Biochemist: What surface of the target does this binder cover?

Structural biologist: A loop-rich patch of isoleucyl-tRNA synthetase from Rhodobacterales, including a cluster of arginines. Every structure and binding outcome we discuss is computed rather than measured.

Biochemist: The target sequence is: MQRRYFILAATALAACGASGPVTLPPESTLILTRHGDRSGSEDLLNDRGRQRARDLVTALDGVALDAIYSPGIQRNLDTAAPISEARGLAVNRIPQEAPTAALAAASAERSVLWVGNKGNLTTIWETLGLPGGPPLEYGDLTFLRSDADGRVSIERQRY

The starting minibinder, 63 residues long, is: MSPELRAIFEEARERYEAELERRGDPEALEEIRRLFEELFRKGDQETQFELERVADKLGLIED

Structure prediction before any mutation:
């Protein structure tokens, strides 16, 4: 069977736009956490993961939060659901493959949460050029705060 | 997603699944994975959501 992929010939579908380094805007807060616990390759959260999702609510007590973002993956949405309900904030979807520019824009002079996966958390960390490593373990909670000069500080917690 | 891009995407998905079922050659799987990345870069947001869903089902998302 001879089939030709027209993907290379269909480059016209790519969006044209200026690109440049992605940075957090001044006076922004981006809060990063991985989806809650699951067993092996199970699609949904396990019991510990569901408890972890509830514990996220407590972990963010007293923390300003203006918006919640997640990919459309069910375990990520289920992790975000308790904090979404507790704060009365909708969960807004951003595709998991390259979320960094959208999250940086969304965080401008706000405090926003990303409930991610190892891969997209790594991509966010690398794209922002941050030292150390992204929050890849269940229960890692990381606050990225940009000051008025655009200098980013990193605060790490666990829940 | 355009009908043409959807047809190309669905064929790539079927090839990836078939390759996995027969304990496929790692190079062939990686080539198809790179094809998914190219589709993502060239697609609009609706395409990106579709690719996300399929990538998760195929185990391509680093979780």
């Amino acid at each position: 069977m001879q089939r030709r992929y027209f993907i290379l010939a269909a480059t016209a579908l790519a969006a044209c736009g200026a690109s440049g380094p992605v940075t957090l805007p001044p006076e922004s807060t981006l809060i990063l956490t991985r989806h809650g616990d699951r067993s092996g390759s199970e699609d949904l959260l396990n019991d510990r993961g569901r408890q972890r999702a509830r514990d996220l609510v407590t972990a963010l007590d007293g923390v300003a939060l203006d918006a919640i973002y997640s990919p459309g993956i069910q375990r990520n949405l289920d992790t975000a659901a308790p904090i979404s309900e507790a704060r009365g904030l909708a969960v807004n979807r951003i595709p998991q493959e390259a979320p960094t520019a959208a999250l940086a824009a969304a965080s401008a002079e706000r405090s926003v949460l990303w409930v991610g996966n190892k891969g997209n958390l790594t991509t966010i960390w690398e794209t922002l050029g941050l030292p150390g490593g992204p929050p890849l373990e269940y229960g890692d909670l990381t606050f990225l705060r940009s000051d008025a000069d655009g200098r980013v500080s990193i605060e790490r917690q666990r829940y | 997603m355009s009908p043409e891009l959807r047809a190309i995407f669905e064929e790539a998905r079927e090839r990836y699944e078939a390759e996995l079922e027969r304990r496929g050659d790692p190079e062939a799987l990686e080539e198809i994975r790179r094809l998914f990345e190219e589709l993502f870069r060239k697609g609009d947001q609706e395409t990106q959501f579709e690719l996300e869903r399929v990538a998760d089902k195929l185990g391509l998302i680093e979780d």

How do they meet?

Structural biologist: On the binder's third helix, Gln48 and Phe49 rest against target Pro95, Glu52 hydrogen-bonds to the target backbone, and Asp56 pairs with target Arg75. The binder's tail ends in Asp63, which reaches into the arginine cluster.

Biochemist: The first step is Leu5Val with Phe49Arg. Rate it as positive, negative or null for predicted affinity.

Structural biologist: Negative, most likely. Binder Leu5, on the first helix, has no lasting contact, but Phe49 lies against target Arg93, Ile94 and Pro95. Replacing that ring with a positive charge near Arg93 may be costly here. The variant cannot be placed reliably, so the starting sequence remains the working design.

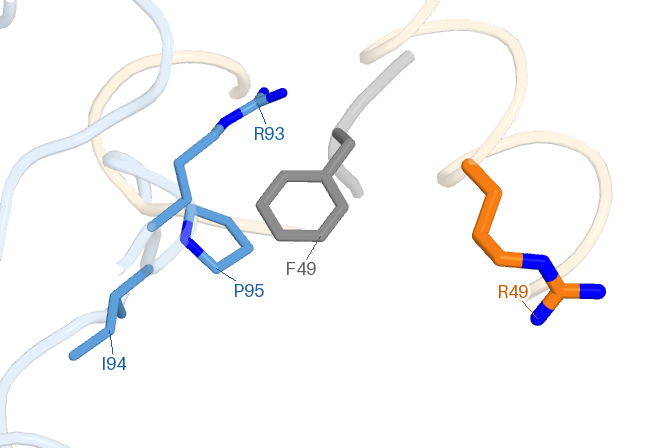
Phe49Arg overlaid near target Arg93, Ile94 and Pro95, with the old side chain gray, the new one orange and target residues blue. Only one of the repeated predictions is pictured each time, with dashes for its possible hydrogen bonds; the description keeps to bonds found in a majority of the models.

Biochemist: Is the variant with Glu11Asp and Gly43Tyr predicted to be the better binder?

Structural biologist: Yes, predicted better, and both mutations are kept. Neither binder position, in the first helix and a loop respectively, touches the target steadily before or after, so the contacts don't explain the gain.

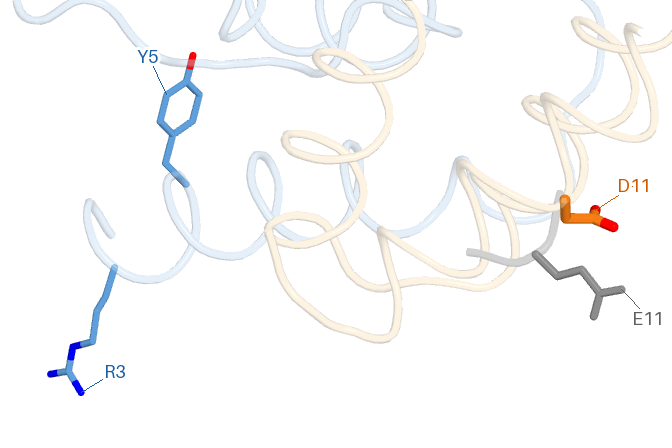
Glu11Asp, shown with target Arg3 and Tyr5.

Biochemist: Is Ile61Val with Asp63Asn expected to improve on the working design?

Structural biologist: No, it is a large predicted setback, with no dependable binding pose. Binder Ile61 contacts target Gln96 and Asn117, while Asp63 forms salt bridges with target Arg34, Arg38 and Arg75. Neutral asparagine would weaken that attraction, although the smaller valine may also contribute.

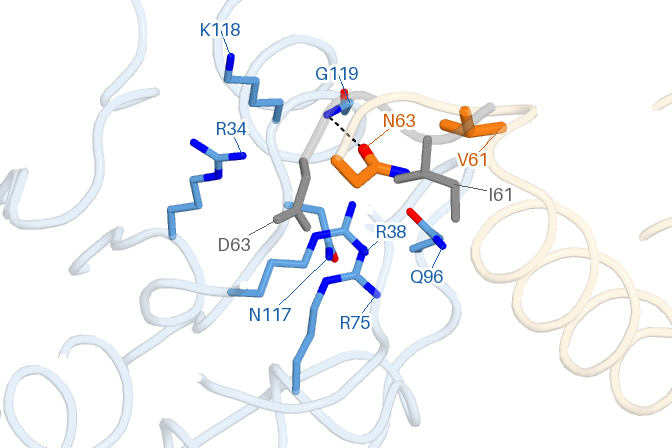
Asp63Asn and Ile61Val among target Arg34, Arg38, Arg75, Gln96 and Asn117.

Biochemist: Tell me whether Phe9Tyr, Gln45Glu and Glu62Lys leave binding better or worse.

Structural biologist: Better, by prediction, and all three carry forward. Binder position 9 still lacks a steady contact, and 45 stays against target Pro95. Tail position 62 loses some packing on target Gly119 but keeps its backbone hydrogen bonds to Lys118 and Gly119. Those need no particular side chain, which may be why charge reversal is tolerated. The source of the gain is unclear.

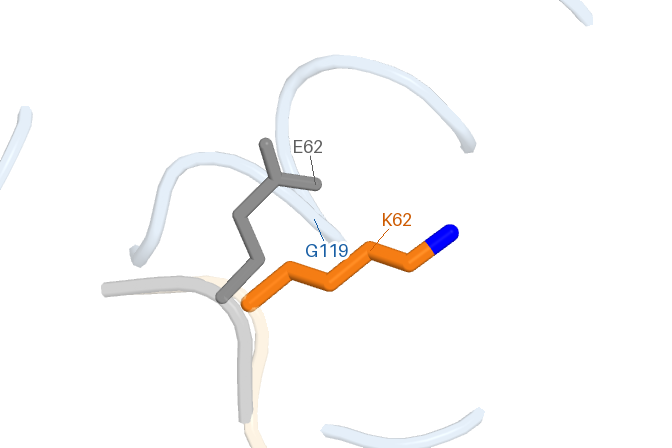
Glu62Lys overlaid beside target Gly119.

Biochemist: If the working design acquires Tyr43Thr, Ile61Phe and Lys62Gly, which way would binding move?

Structural biologist: Sharply downward in the prediction, which finds no convincing complex. Binder Tyr43 has no steady partner to lose. Phenylalanine may fit poorly against target Gln96 and Asn117, and glycine may loosen the hydrogen-bonded tail, but their effects cannot be separated.

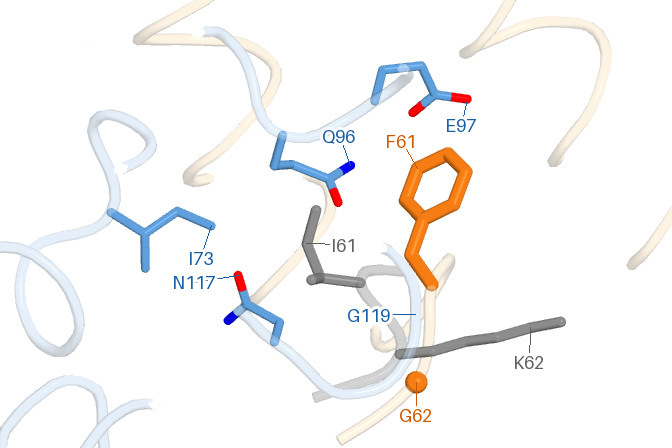
Ile61Phe and Lys62Gly overlaid near target Gln96, Asn117 and Gly119.

Biochemist: How would you rate Tyr43Gly with Glu52Tyr for affinity?

Structural biologist: Strongly negative, as modelled, with no trustworthy pose. Binder Glu52 hydrogen-bonds to the backbone of target Gly72 and Gln96, and a bulky ring may not fit there in this design. The step also undoes Gly43Tyr, part of an earlier gain, so either mutation could matter.

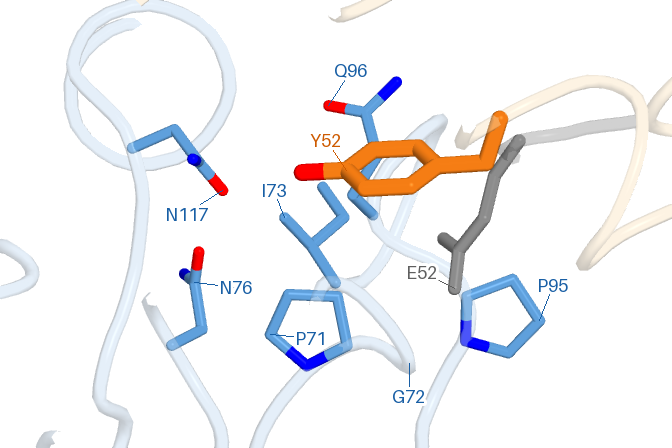
Glu52Tyr overlaid near target Gly72, Ile73 and Gln96.

Biochemist: Do Lys42Arg, Glu52Leu and Ile61Tyr make a better binder?

Structural biologist: No, predicted far worse, and its placement is uncertain. Binder loop residue Lys42 has no regular contact. Leucine's side chain cannot replace Glu52's hydrogen bonds, and tyrosine may crowd the spot where Ile61 meets target Gln96 and Asn117.

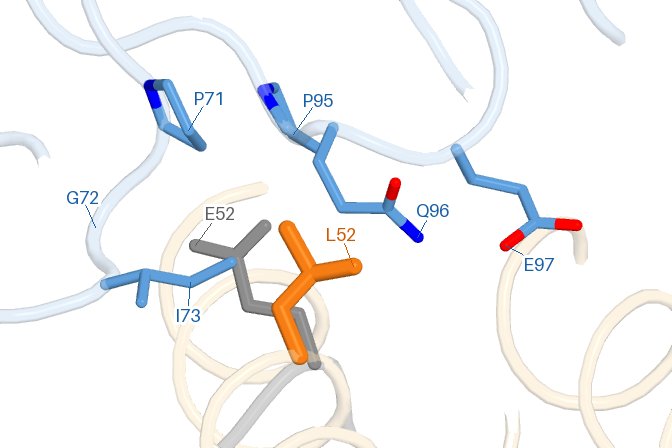
Glu52Leu overlaid near target Gly72, Ile73 and Gln96.

Biochemist: Would Glu37Ala with Gln48Asn be an improvement?

Structural biologist: No, computed binding falls a long way. Alanine removes a like-charge pairing between the binder's second helix and target Glu97, which sounds helpful. But asparagine, one carbon shorter than glutamine, no longer reaches target Pro95, and the binder shifts. That loss may outweigh both the relief and new packing of binder Lys62 on target Gly119.

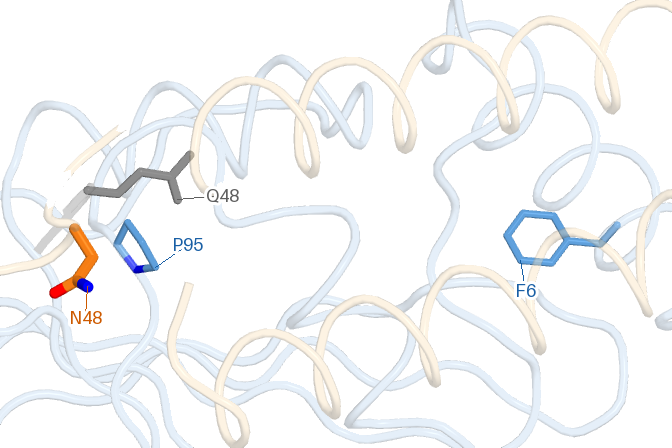
Gln48Asn, shown with target Phe6 and Pro95.

Biochemist: Do Gln48Glu and Leu58Arg leave binding better or worse?

Structural biologist: Better, the prediction says, so both join the working design. Glutamate keeps glutamine's length and its contact with target Pro95, while binder position 58, on the same helix, makes no steady contact either way. The benefit may be indirect: the binder's first helix now sets Ile8 and Ala12 against target Glu97, and its Tyr16 hydrogen-bonds to target Gln96.

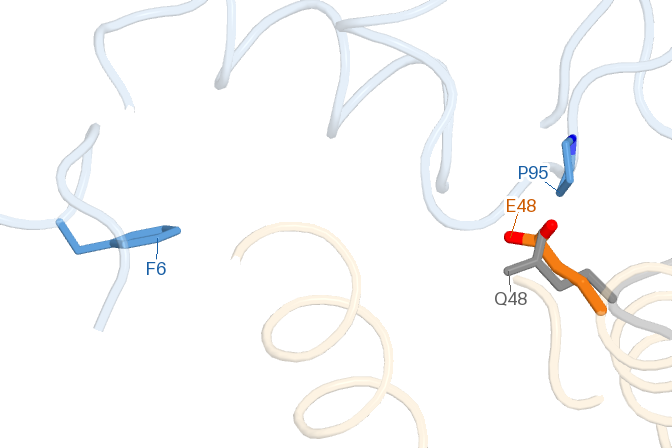
Gln48Glu, shown with target Phe6 and Pro95.

Biochemist: Suppose it acquires Glu4Gln and Asp56Ile. Where does binding go?

Structural biologist: Steeply downward, by prediction, without a credible pose. Binder Glu4 has no consistent partner. Asp56 sits near the like charge of target Asp43, but also touches Ile73 and forms a salt bridge with Arg75. Losing that bridge plausibly costs more than removing the repulsion saves.

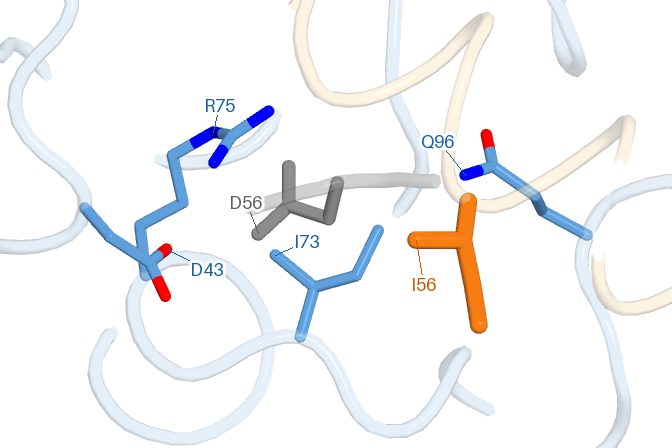
Asp56Ile among target Asp43, Ile73 and Arg75.

Biochemist: Rate Phe49Tyr with Asp56Val: positive, negative or null?

Structural biologist: Heavily negative for predicted affinity, and no clear pose emerges. Tyrosine adds a hydroxyl to the ring lying on target Arg93 and Pro95. Valine, like isoleucine, cannot pair with target Arg75, which makes losing binder Asp56 the common suspect, though neither step isolates it.

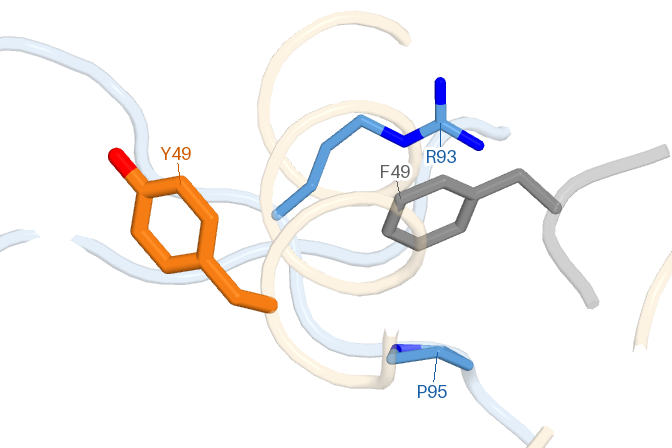
Phe49Tyr overlaid beside target Arg93 and Pro95.

Biochemist: Is a variant combining Leu5Val, Phe49Arg and Glu52Tyr the better binder?

Structural biologist: Yes, predicted better, and all three are kept, although each appeared in a losing step. The binder repositions. Its Tyr52 lies across target Gly72, Ile73, Gln96 and Glu97, keeping glutamate's hydrogen bond to the Gln96 backbone, losing the one to Gly72 and adding one to Glu97. Binder Leu5 only grazed target Ala98, whereas Val5 joins Ile8 and Tyr9 around target Pro95. Target Glu97 loses binder Ile8, Tyr9 and Arg15 but gains Tyr16.

Binder Arg49 gives up phenylalanine's packing and sits near positive target Arg93, so it may merely be tolerated. The value of these mutations seems to depend on the surrounding sequence and pose.

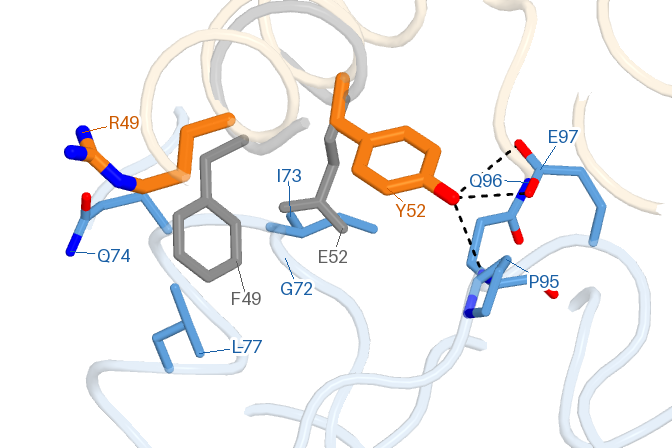
Glu52Tyr and Phe49Arg overlaid near target Gly72, Ile73, Pro95, Gln96 and Glu97.

Biochemist: Does Ala12Gln with Asp63Trp improve on that working design?

Structural biologist: No, it is predicted to be much weaker. Binder Gln12 keeps alanine's contact with target Glu97 and adds hydrogen bonds to the Gln96 and Glu97 backbone. Binder Arg15 regains its salt bridge to Glu97, while Tyr16 and Tyr52 lose their hydrogen bonds to it. Probably more important, Trp63 retains only backbone-mediated bonds to target Arg34 and His35, forfeiting the salt bridges to the arginine cluster.

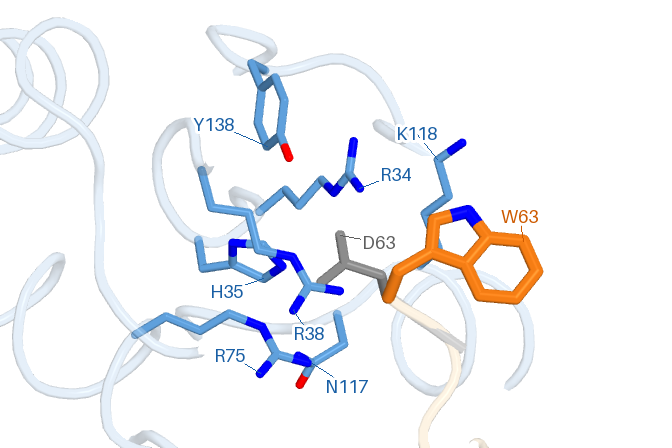
Asp63Trp among target Arg34, His35, Arg38 and Arg75.

Biochemist: Tell me whether Glu48Asn with Tyr52Arg binds better or worse.

Structural biologist: Far worse, as computed, with no settled placement. Binder Glu48 now forms a salt bridge with target Arg93, which asparagine cannot make. Arginine lacks the ring that Tyr52 spreads over the target's loops. Either loss could be responsible.

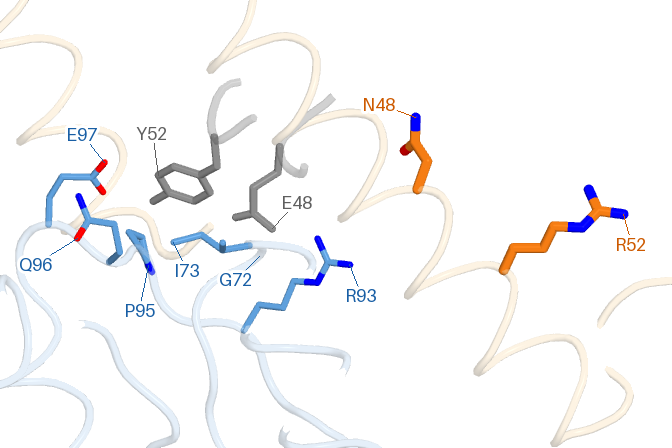
Tyr52Arg and Glu48Asn overlaid near target Ile73, Arg93, Gln96 and Glu97.

Biochemist: With Ser2Thr, Tyr52Leu and Ile61Tyr, which direction would binding move?

Structural biologist: Far downward in the prediction, and the pose is unresolved. Binder Ser2 has no stable contact. Leucine would sacrifice Tyr52's hydrogen bonds, and tyrosine may be too large where binder Ile61 now meets target Ile73.

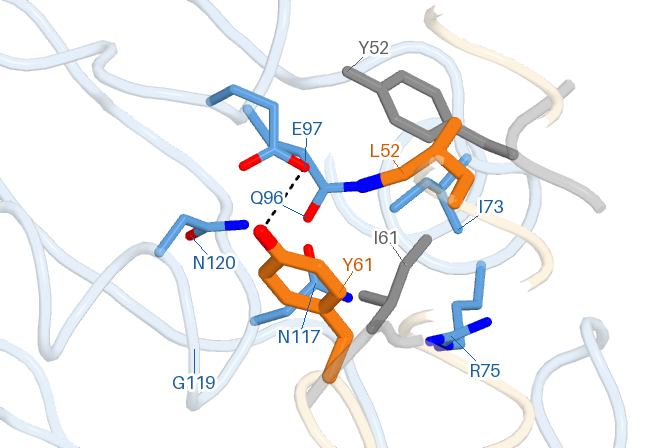
Tyr52Leu and Ile61Tyr among target Ile73, Gln96, Glu97 and Asn117.

Biochemist: What is your rating for Arg15Val, Glu48Ala and Ile61His?

Structural biologist: Strongly negative for expected affinity, again without a reliable pose. Binder Arg15 only brushes target Glu97. The likelier costs are alanine removing the bridge to target Arg93 and polar histidine replacing a hydrophobic contact with target Ile73.

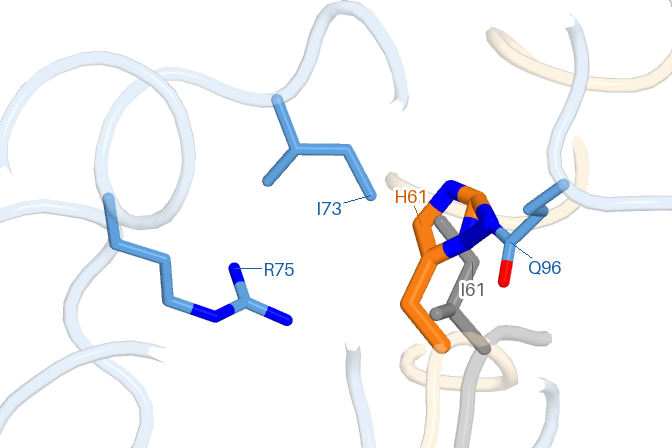
Ile61His near target Ile73, Arg75 and Gln96.

Biochemist: Which design comes out best overall?

Structural biologist: The one carrying Leu5Val, Phe9Tyr, Glu11Asp, Gly43Tyr, Gln45Glu, Gln48Glu, Phe49Arg, Glu52Tyr, Leu58Arg and Glu62Lys. It is predicted to bind far better than the start, with a confidently modelled interface.

Its sequence is: MSPEVRAIYEDARERYEAELERRGDPEALEEIRRLFEELFRKYDEETERELYRVADKRGLIKD

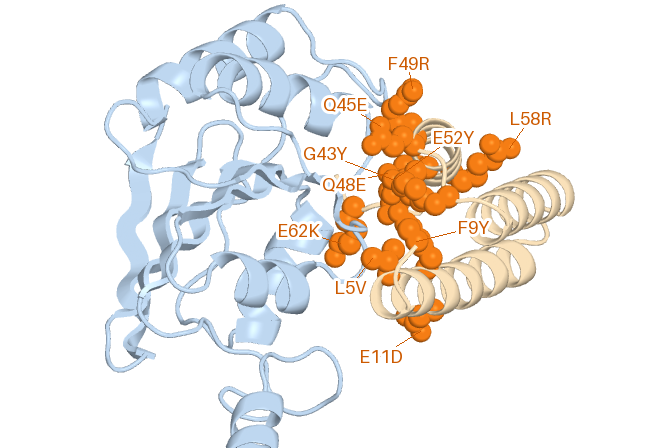
The whole final complex, with the target pale blue, the binder pale orange and side chains that differ from the start as orange spheres.

Biochemist: So what does this target want from a binder?

Structural biologist: The predictions favor acidic side chains facing its arginines: binder Asp63 at target Arg34, Arg38 and Arg75, binder Asp56 at Arg38 and Arg75, and binder Glu45 and Glu48 at Arg93. They favor nonpolar or aromatic groups at binder positions 5, 8 and 9 around target Pro95. In the final pose, binder tyrosines 16 and 52 combine packing with hydrogen bonds along target Gln96 and Glu97. The tail holds on through its backbone, with Ile61 against target Ile73.

They disfavor neutral replacements at binder positions 56 and 63, shorter side chains at 48, leucine or arginine at 52, and valine or rings at 61. Those warnings all come from combined mutations, so they remain inferences, and a mutation disfavored in one setting can still belong to a favored design in another.